Client: How can a binder grip a site where greasy side chains sit beside arginines and exposed backbone that needs hydrogen bonds? My target is a bacterial CheW-like domain-containing protein.

Target sequence: MSQILPLIKRIAQNVRDKGGDGRVEKFFIFKLSRKAFAVPAVDVAEVSMPVSLIDIPQHSDFIMGVVNIRGIVIPVINLRSRIGLDADYQSDESSRLLLFSFKAGTYVAMMADDIEYRLREGVVEASGDNSAEERSFRMAVIDNAKYPVLMVDVWLEKNELEILQNVVESF

Starting minibinder: PTREEKEEQLRELEEAFEEALEEVREAGGSVPLDQLLYMNALAEYMGKLVSELLGGKISPDAVMDAYVEQFKAAASQ

Predicted structure:
């Protein structure tokens, strides 16, 4: 058992450093409004039980509030409406708080309806140039099924990221 | 160990891993990315041991159960 840690660290590093061929990526599968999405594993910071949100003065419809996780204030967002899903969210026993990390250690969270803790491998389809609509999903093929890949920074504009940062700094 | 025995042990490992994932999920604690990756990497490492080195001398259920119990103890703090 004491010799397992170096191997496990090497395997975990492989998740961060894409494989040798560069097309096979690692994902977690989660759900929003009964629809399954893939999220790149490296974009996930943490998964936890839903906790009570701290309400804030509403600046935008996509902000649900904030949570405090070990002394760090993290904004909680709801992207359902802007990605074409029913915006209503009701917590149940499957619900999990999914924390995303961005570059430079910025964090944001979403209330997922469900998330699988199993790491999945997939190949992102070559969609050519990104859709002319610009806000569309790339698709990952995982075990012969296709999943839209949700990358949070694609769905947040620069000014929205600044709004989230201002919310966090007010605490 | 025969090919059939190795395949059976790999299937038992997969089942133990899926059960361990469900138990961690039901325990409800906070799971940082490193913990998720560790659990998945442990299953991969055990698969290598079954396939290449030890062929059934290791109990996947015992290893996964030990991990889940350690996680539950930490999460219940």
């Amino acid at each position: 058992m004491s010799q397992i840690l170096p191997l496990i660290k090497r395997i975990a590093q492989n998740v961060r450093d894409k494989g040798g061929d560069g097309r096979v990526e690692k994902f977690f599968i989660f759900k929003l409004s009964r629809k399954a999405f893939a999220v790149p594993a490296v974009d996930v910071a943490e998964v936890s039980m839903p906790v009570s949100l701290i309400d804030i003065p509403q600046h935008s419809d996509f902000i649900m509030g904030v949570v405090n996780i070990r002394g760090i204030v993290i904004p909680v967002i709801n992207l359902r409406s802007r990605i074409g899903l029913d915006a209503d969210y009701q917590s149940d026993e499957s619900s999990r708080l999914l924390l995303f990390s961005f570059k430079a250690g910025t964090y944001v969270a979403m209330m997922a309806d469900d998330i699988e803790y199993r790491l999945r491998e997939g190949v992102v389809e070559a969609s050519g140039d990104n859709s002319a609509e610009e806000r569309s999903f790339r698709m990952a093929v995982i075990d012969n099924a296709k999943y839209p890949v949700l990358m949070v920074d694609v769905w947040l504009e620069k000014n929205e990221l600044e709004i989230l940062q201002n919310v966090v700094e007010s605490f | 160990p025969t090919r059939e025995e190795k395949e059976e042990q790999l299937r038992e490992l997969e089942e133990a891993f899926e059960e361990a994932l469900e138990e961690v999920r039901e325990a409800g604690g906070s799971v940082p990315l490193d913990q998720l990756l560790y659990m998945n990497a442990l299953a991969e490492y055990m698969g290598k041991l079954v396939s290449e080195l030890l062929g059934g001398k290791i109990s996947p259920d015992a290893v996964m159960d030990a991990y889940v119990e350690q996680f539950k103890a930490a999460a219940s703090q």

Consultant: It needs both nonpolar packing and polar partners. Your binder's second helix lies against the target's N-terminal helix and nearby strands, while its first helix reaches target Tyr117 and Arg118. All structures and outcomes here are computed, with no experiment behind them.

Client: The first trial changes binder tyrosine 38 to glutamine, in helix 2. What happens?

Consultant: It is predicted to improve binding greatly. Tyrosine rests on target Ile8, whereas glutamine touches both Ile8 and Lys9. A flexible polar side chain may suit that partly charged surface in this pose. This becomes the parent sequence, on which mutations are built.

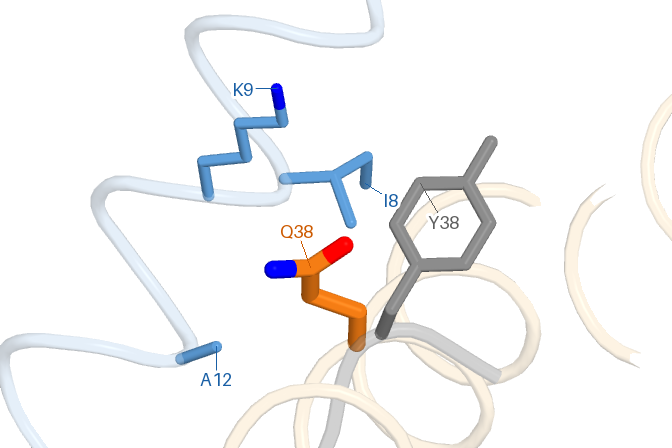
Tyrosine 38 to glutamine, with the old side chain gray, the new one orange, and target Ile8, Lys9 and Ala12 blue. Dashes in these pictures mark polar contacts in a single prediction; the text goes by what most predictions agree on, which may be fewer bonds.

Client: What about loop proline 32 to threonine, with glutamine 38 to tyrosine and leucine 42 to alanine in helix 2?

Consultant: That is a poorer predicted binder, so the parent sequence stays. Tyr38 adds contact with target Leu5, Ala42 still meets target Ile8, and position 32 remains peripheral. Alanine offers less nonpolar surface, but its effect cannot be separated from the others.

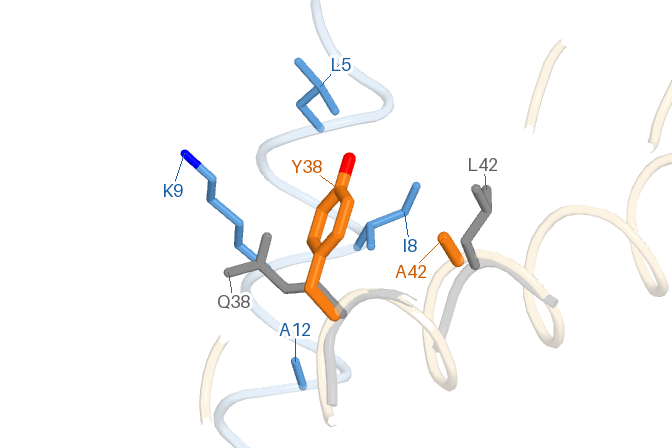
Glutamine 38 to tyrosine and leucine 42 to alanine, beside target Leu5, Ile8 and Lys9.

Client: And glutamine 9 to methionine, in helix 1?

Consultant: It is computed to be strongly unfavorable. Neither side chain holds a steady contact with the target here, so the contacts do not explain the loss.

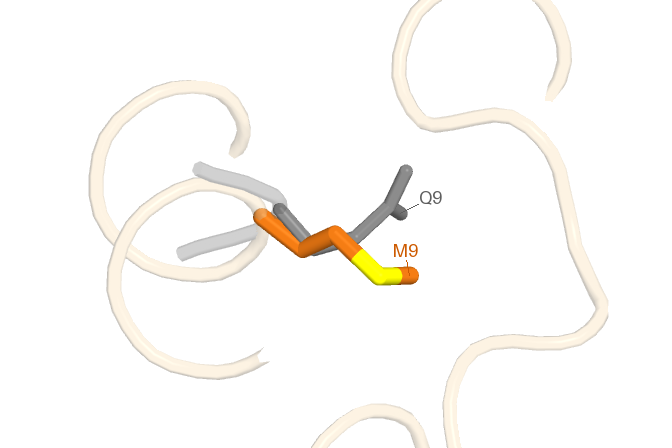
Glutamine 9 to methionine, with no target residue near enough to draw.

Client: Suppose helix 1 takes glutamate 18 to arginine and arginine 25 to lysine, alongside glutamine 38 to tyrosine?

Consultant: The variant is predicted to bind far more weakly and cannot be placed reliably. In the parent sequence, Glu18 pairs with target Arg118, while Arg25 pairs with target Asp114 and hydrogen-bonds to the target backbone at Ser94 and Ile115. Reversing one charge and removing arginine's branched donor group could both contribute.

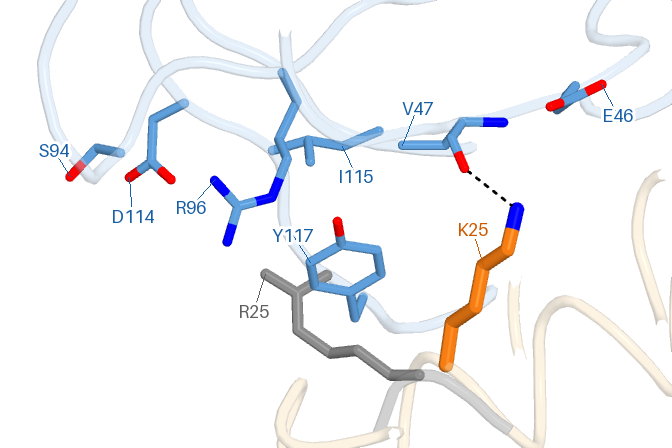
Arginine 25 to lysine, near target Ser94, Arg96, Asp114 and Ile115.

Client: How does valine 31 to alanine fare, in the loop before helix 2?

Consultant: It is predicted to impair binding severely. The backbone hydrogen bond to target Val47 survives, and alanine touches target Tyr117. However, the binder shifts, and its Phe17, Leu21 and Gln38 lose their packing against target Arg118, Tyr117 and Ile8, respectively. Valine may help hold this particular orientation.

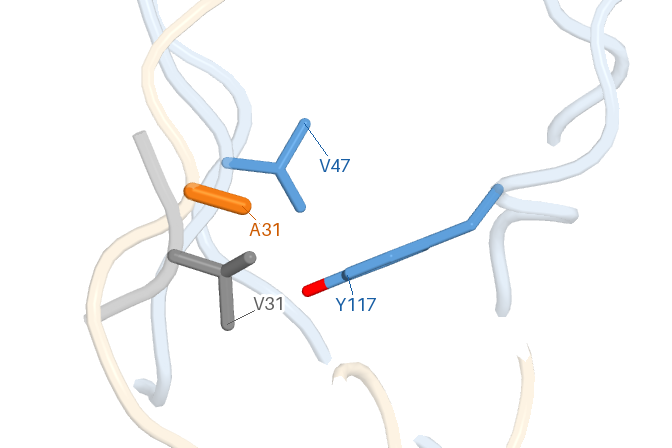
Valine 31 to alanine, beside target Val47 and Tyr117.

Client: In the same loop, glycine 29 to isoleucine?

Consultant: A much poorer predicted binder results. Both residues only graze target Val47 and Ser48, with isoleucine also brushing Met49, and binder Tyr45 gains target Ile11. Those contacts leave the loss unexplained, though the loop may need glycine's backbone freedom.

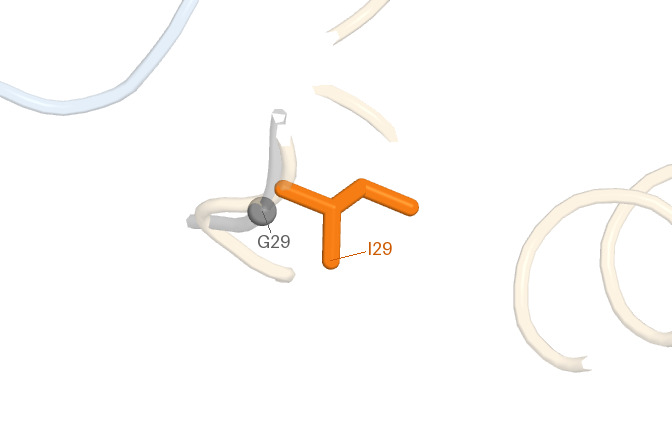
Glycine 29 to isoleucine, with no target residue close enough to show.

Client: What of phenylalanine 17 to glutamate in helix 1, with glutamine 38 to asparagine and asparagine 40 to leucine in helix 2?

Consultant: Together they are predicted to be very damaging. Position 17 loses target Arg118, and the shorter Asn38 hardly reaches the target helix. Leu40 meets target Phe28 and Tyr117, but cannot make asparagine's hydrogen bonds to the target backbone at Tyr117 and Leu119. The binder also moves and loses its Glu18 salt bridge, so several causes are plausible.

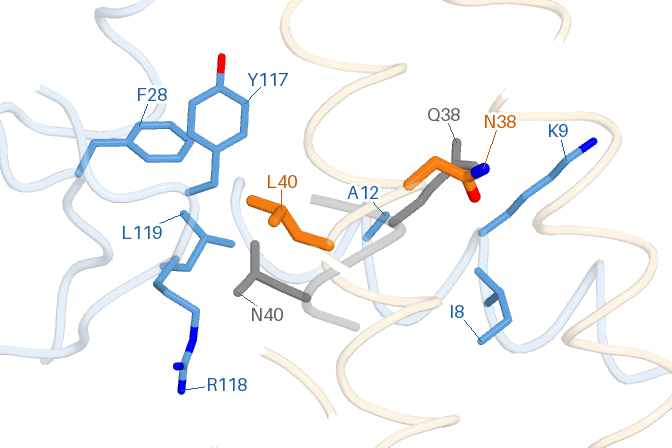
Asparagine 40 to leucine and glutamine 38 to asparagine, with target Ile8, Phe28, Tyr117 and Leu119.

Client: And leucine 33 to phenylalanine, at the start of helix 2?

Consultant: It is predicted to bind much more weakly, with no dependable pose. Leu33 nestles against target Arg16, Phe28 and Val44 while its backbone bonds to target Ala45. A rigid ring probably fits that space poorly.

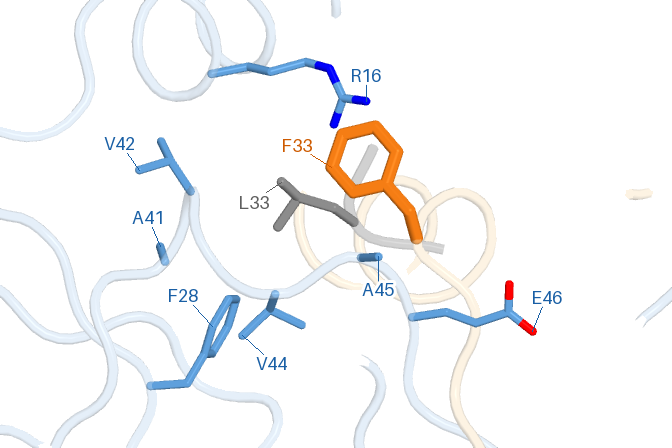
Leucine 33 to phenylalanine, overlaid on the parent sequence's pose near target Arg16, Phe28, Val44 and Ala45.

Client: How about phenylalanine 17 to serine, plus glycine 28 to histidine and serine 30 to tyrosine in the loop?

Consultant: The set is computed to be highly unfavorable, and its placement is uncertain. It removes the ring lying on target Arg118 and the small hydroxyl side chain bonded to target Glu46. Gly28 only skims target Met49, but added bulk could strain the loop. No single mutation can be blamed.

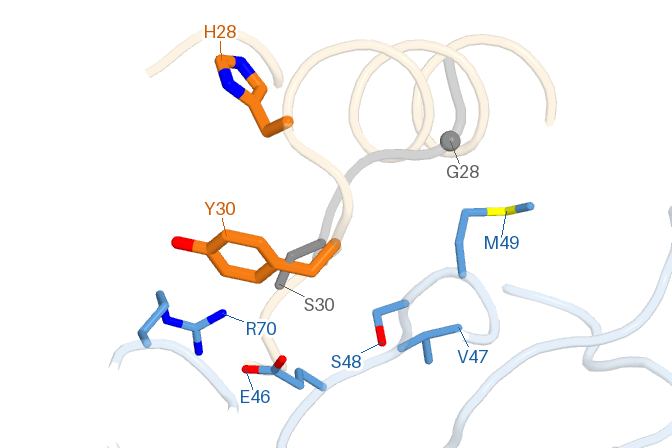
Serine 30 to tyrosine and glycine 28 to histidine, near target Glu46, Met49 and Arg70.

Client: What does methionine 39 to phenylalanine do, in helix 2?

Consultant: It is predicted to impair binding greatly, leaving no trustworthy pose. Met39 has no stable target contact, so the cause may be indirect, perhaps disturbed packing within the binder.

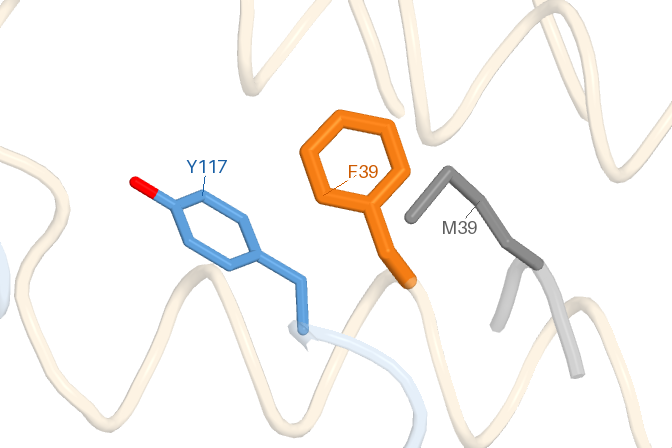
Methionine 39 to phenylalanine, near target Tyr117.

Client: What if glutamine 9 to methionine, valine 31 to alanine and glutamine 38 to tyrosine come together?

Consultant: That design is predicted to bind far more tightly and becomes the parent sequence. The binder repositions: Met9 now lies on target Ile4, and binder Glu12 hydrogen-bonds to target Ser2. Ala31 keeps the backbone bond to target Val47, and Tyr38 covers target Ile8 and Lys9. Binder Phe17 and Glu18 let go of target Arg118, and Leu21 leaves target Tyr117. Each mutation alone is unfavorable in the predictions, counting the starting Tyr38, so they appear to support a different pose jointly.

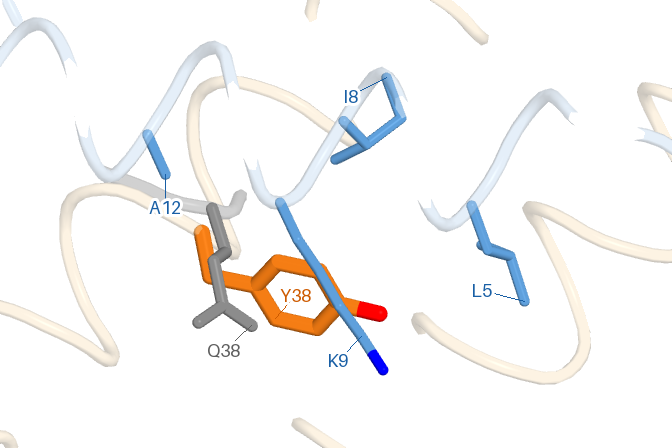
Glutamine 38 to tyrosine, beside target Leu5, Ile8, Lys9 and Ala12.

Client: From there, serine 76 to alanine, in helix 3?

Consultant: It is predicted to be tolerated, with essentially no change, and is not carried forward. A hydrogen bond to target Arg96 gives way to packing on target Met49, and binder Glu12 loses its bond to the target Ser2 backbone. The gain and losses may roughly cancel.

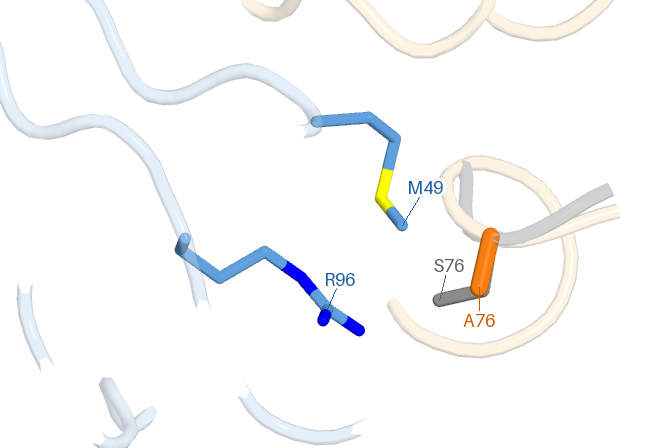
Serine 76 to alanine, with target Met49 and Arg96.

Client: And glycine 28 to methionine, with alanine 41 to isoleucine in helix 2 and phenylalanine 71 to valine in helix 3?

Consultant: This is a far poorer predicted binder. Ile41 reaches target Ile11, Ala12 and Val15, where alanine made little contact. Val71 stays on target Tyr117, and Met28 finds no steady partner. Meanwhile binder Glu12 and Asp61 lose hydrogen bonds to target Ser2 and Arg118, respectively, which may outweigh the added packing.

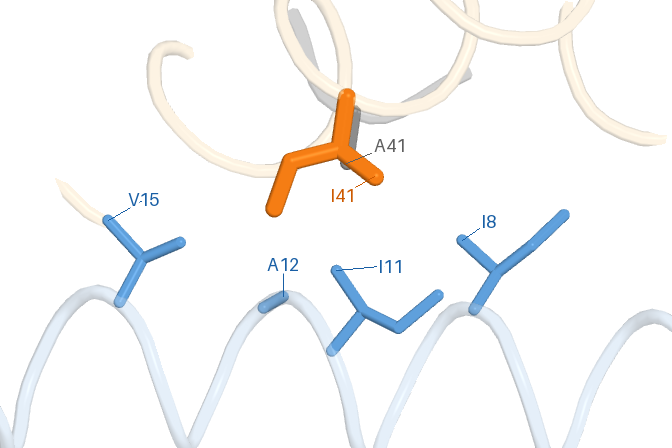
Alanine 41 to isoleucine, facing target Ile8, Ile11, Ala12 and Val15.

Client: What about glycine 28 to tryptophan, leucine 37 to tyrosine in helix 2, and methionine 64 to tryptophan in helix 3?

Consultant: They are predicted to be severely damaging, and no reliable complex emerges. Leu37 sits among target Ala12, Val15, Arg16 and Leu119 in the parent sequence, with Met64 against target Arg118. Crowding by the new rings is plausible, although the trial isolates none of them.

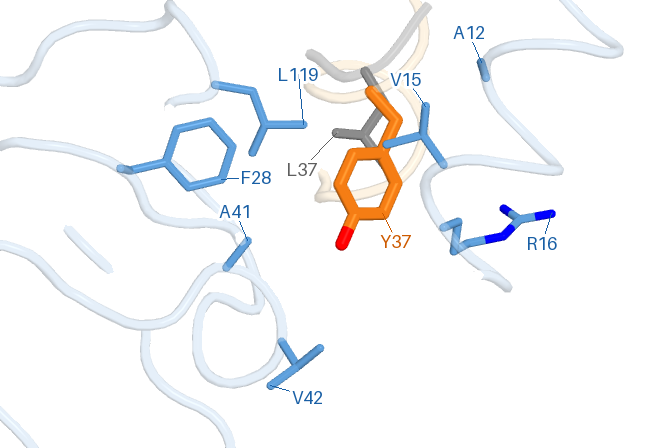
Leucine 37 to tyrosine, among target Ala12, Val15, Arg16 and Leu119.

Client: How does leucine 33 to tryptophan fare?

Consultant: It is predicted to bind more weakly. The backbone bond to target Ala45 holds, but the side chain trades target Phe28 and Val44 for Val15 and Ala45. Binder Asp34 also stops packing against target Arg16. As with phenylalanine, an aromatic ring seems to fit less well than leucine.

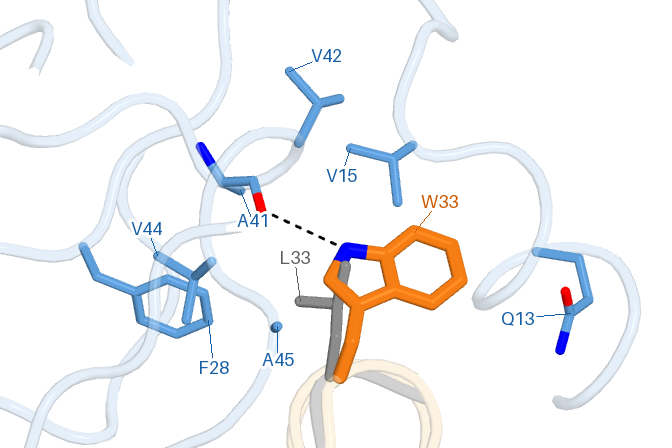
Leucine 33 to tryptophan, near target Val15, Phe28, Val44 and Ala45.

Client: And glutamate 12 to histidine and alanine 16 to threonine in helix 1, with leucine 42 to proline?

Consultant: The combination is computed to be strongly unfavorable, with no credible placement. All three original residues grip the target's N-terminal region: Glu12 at Ser2 and Ile4, Ala16 at Leu5, and Leu42 at Ile8. Proline could also disrupt helix 2, but the individual effects are unresolved.

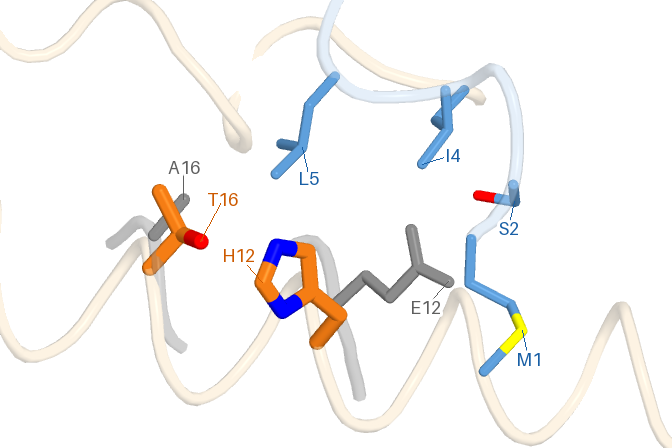
Glutamate 12 to histidine and alanine 16 to threonine, overlaid on the parent sequence's pose near target Ser2, Ile4 and Leu5.

Client: Which design comes out best overall?

Consultant: The best predicted binder is: PTREEKEEMLRELEEAFEEALEEVREAGGSAPLDQLLYMNALAEYMGKLVSELLGGKISPDAVMDAYVEQFKAAASQ

It is predicted to bind far more tightly than the start. With position 38 back to tyrosine, it differs only by glutamine 9 to methionine and valine 31 to alanine.

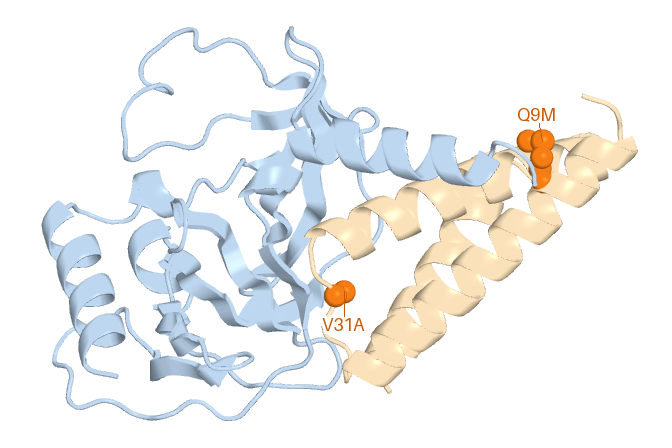
The final complex, with the target pale blue, the binder pale orange, and binder Met9 and Ala31 as orange spheres.

Client: So what does this target want from a binder?

Consultant: The predictions favor a nonpolar helix 2 face: leucines at 33 and 36 against target Phe28, Leu37 against target Val15 and Leu119, and Tyr38, Leu42 and Tyr45 around target Ile8. Binder Met9 and Leu13 extend that cover to target Ile4, with Met9, Ala31 and Tyr38 favored as a set.

They also favor polar partners for exposed target backbone, supplied by the binder's main chain at 31 and 33 and its Asn40 and Glu12 side chains. Binder Ser30 bonds to target Glu46 and Arg70. Charges are matched, with binder Asp34 facing target Arg16, Asp61 and Asp65 facing target Arg118, and Lys72 facing target Asp114. Binder Val68 and Phe71 cover target Tyr117.

The predictions disfavor aromatic rings at binder position 33, phenylalanine at 39 and isoleucine at 29. Leucine at 40, tyrosine at 37 and proline at 42 are also suspect, though they appear only alongside other mutations.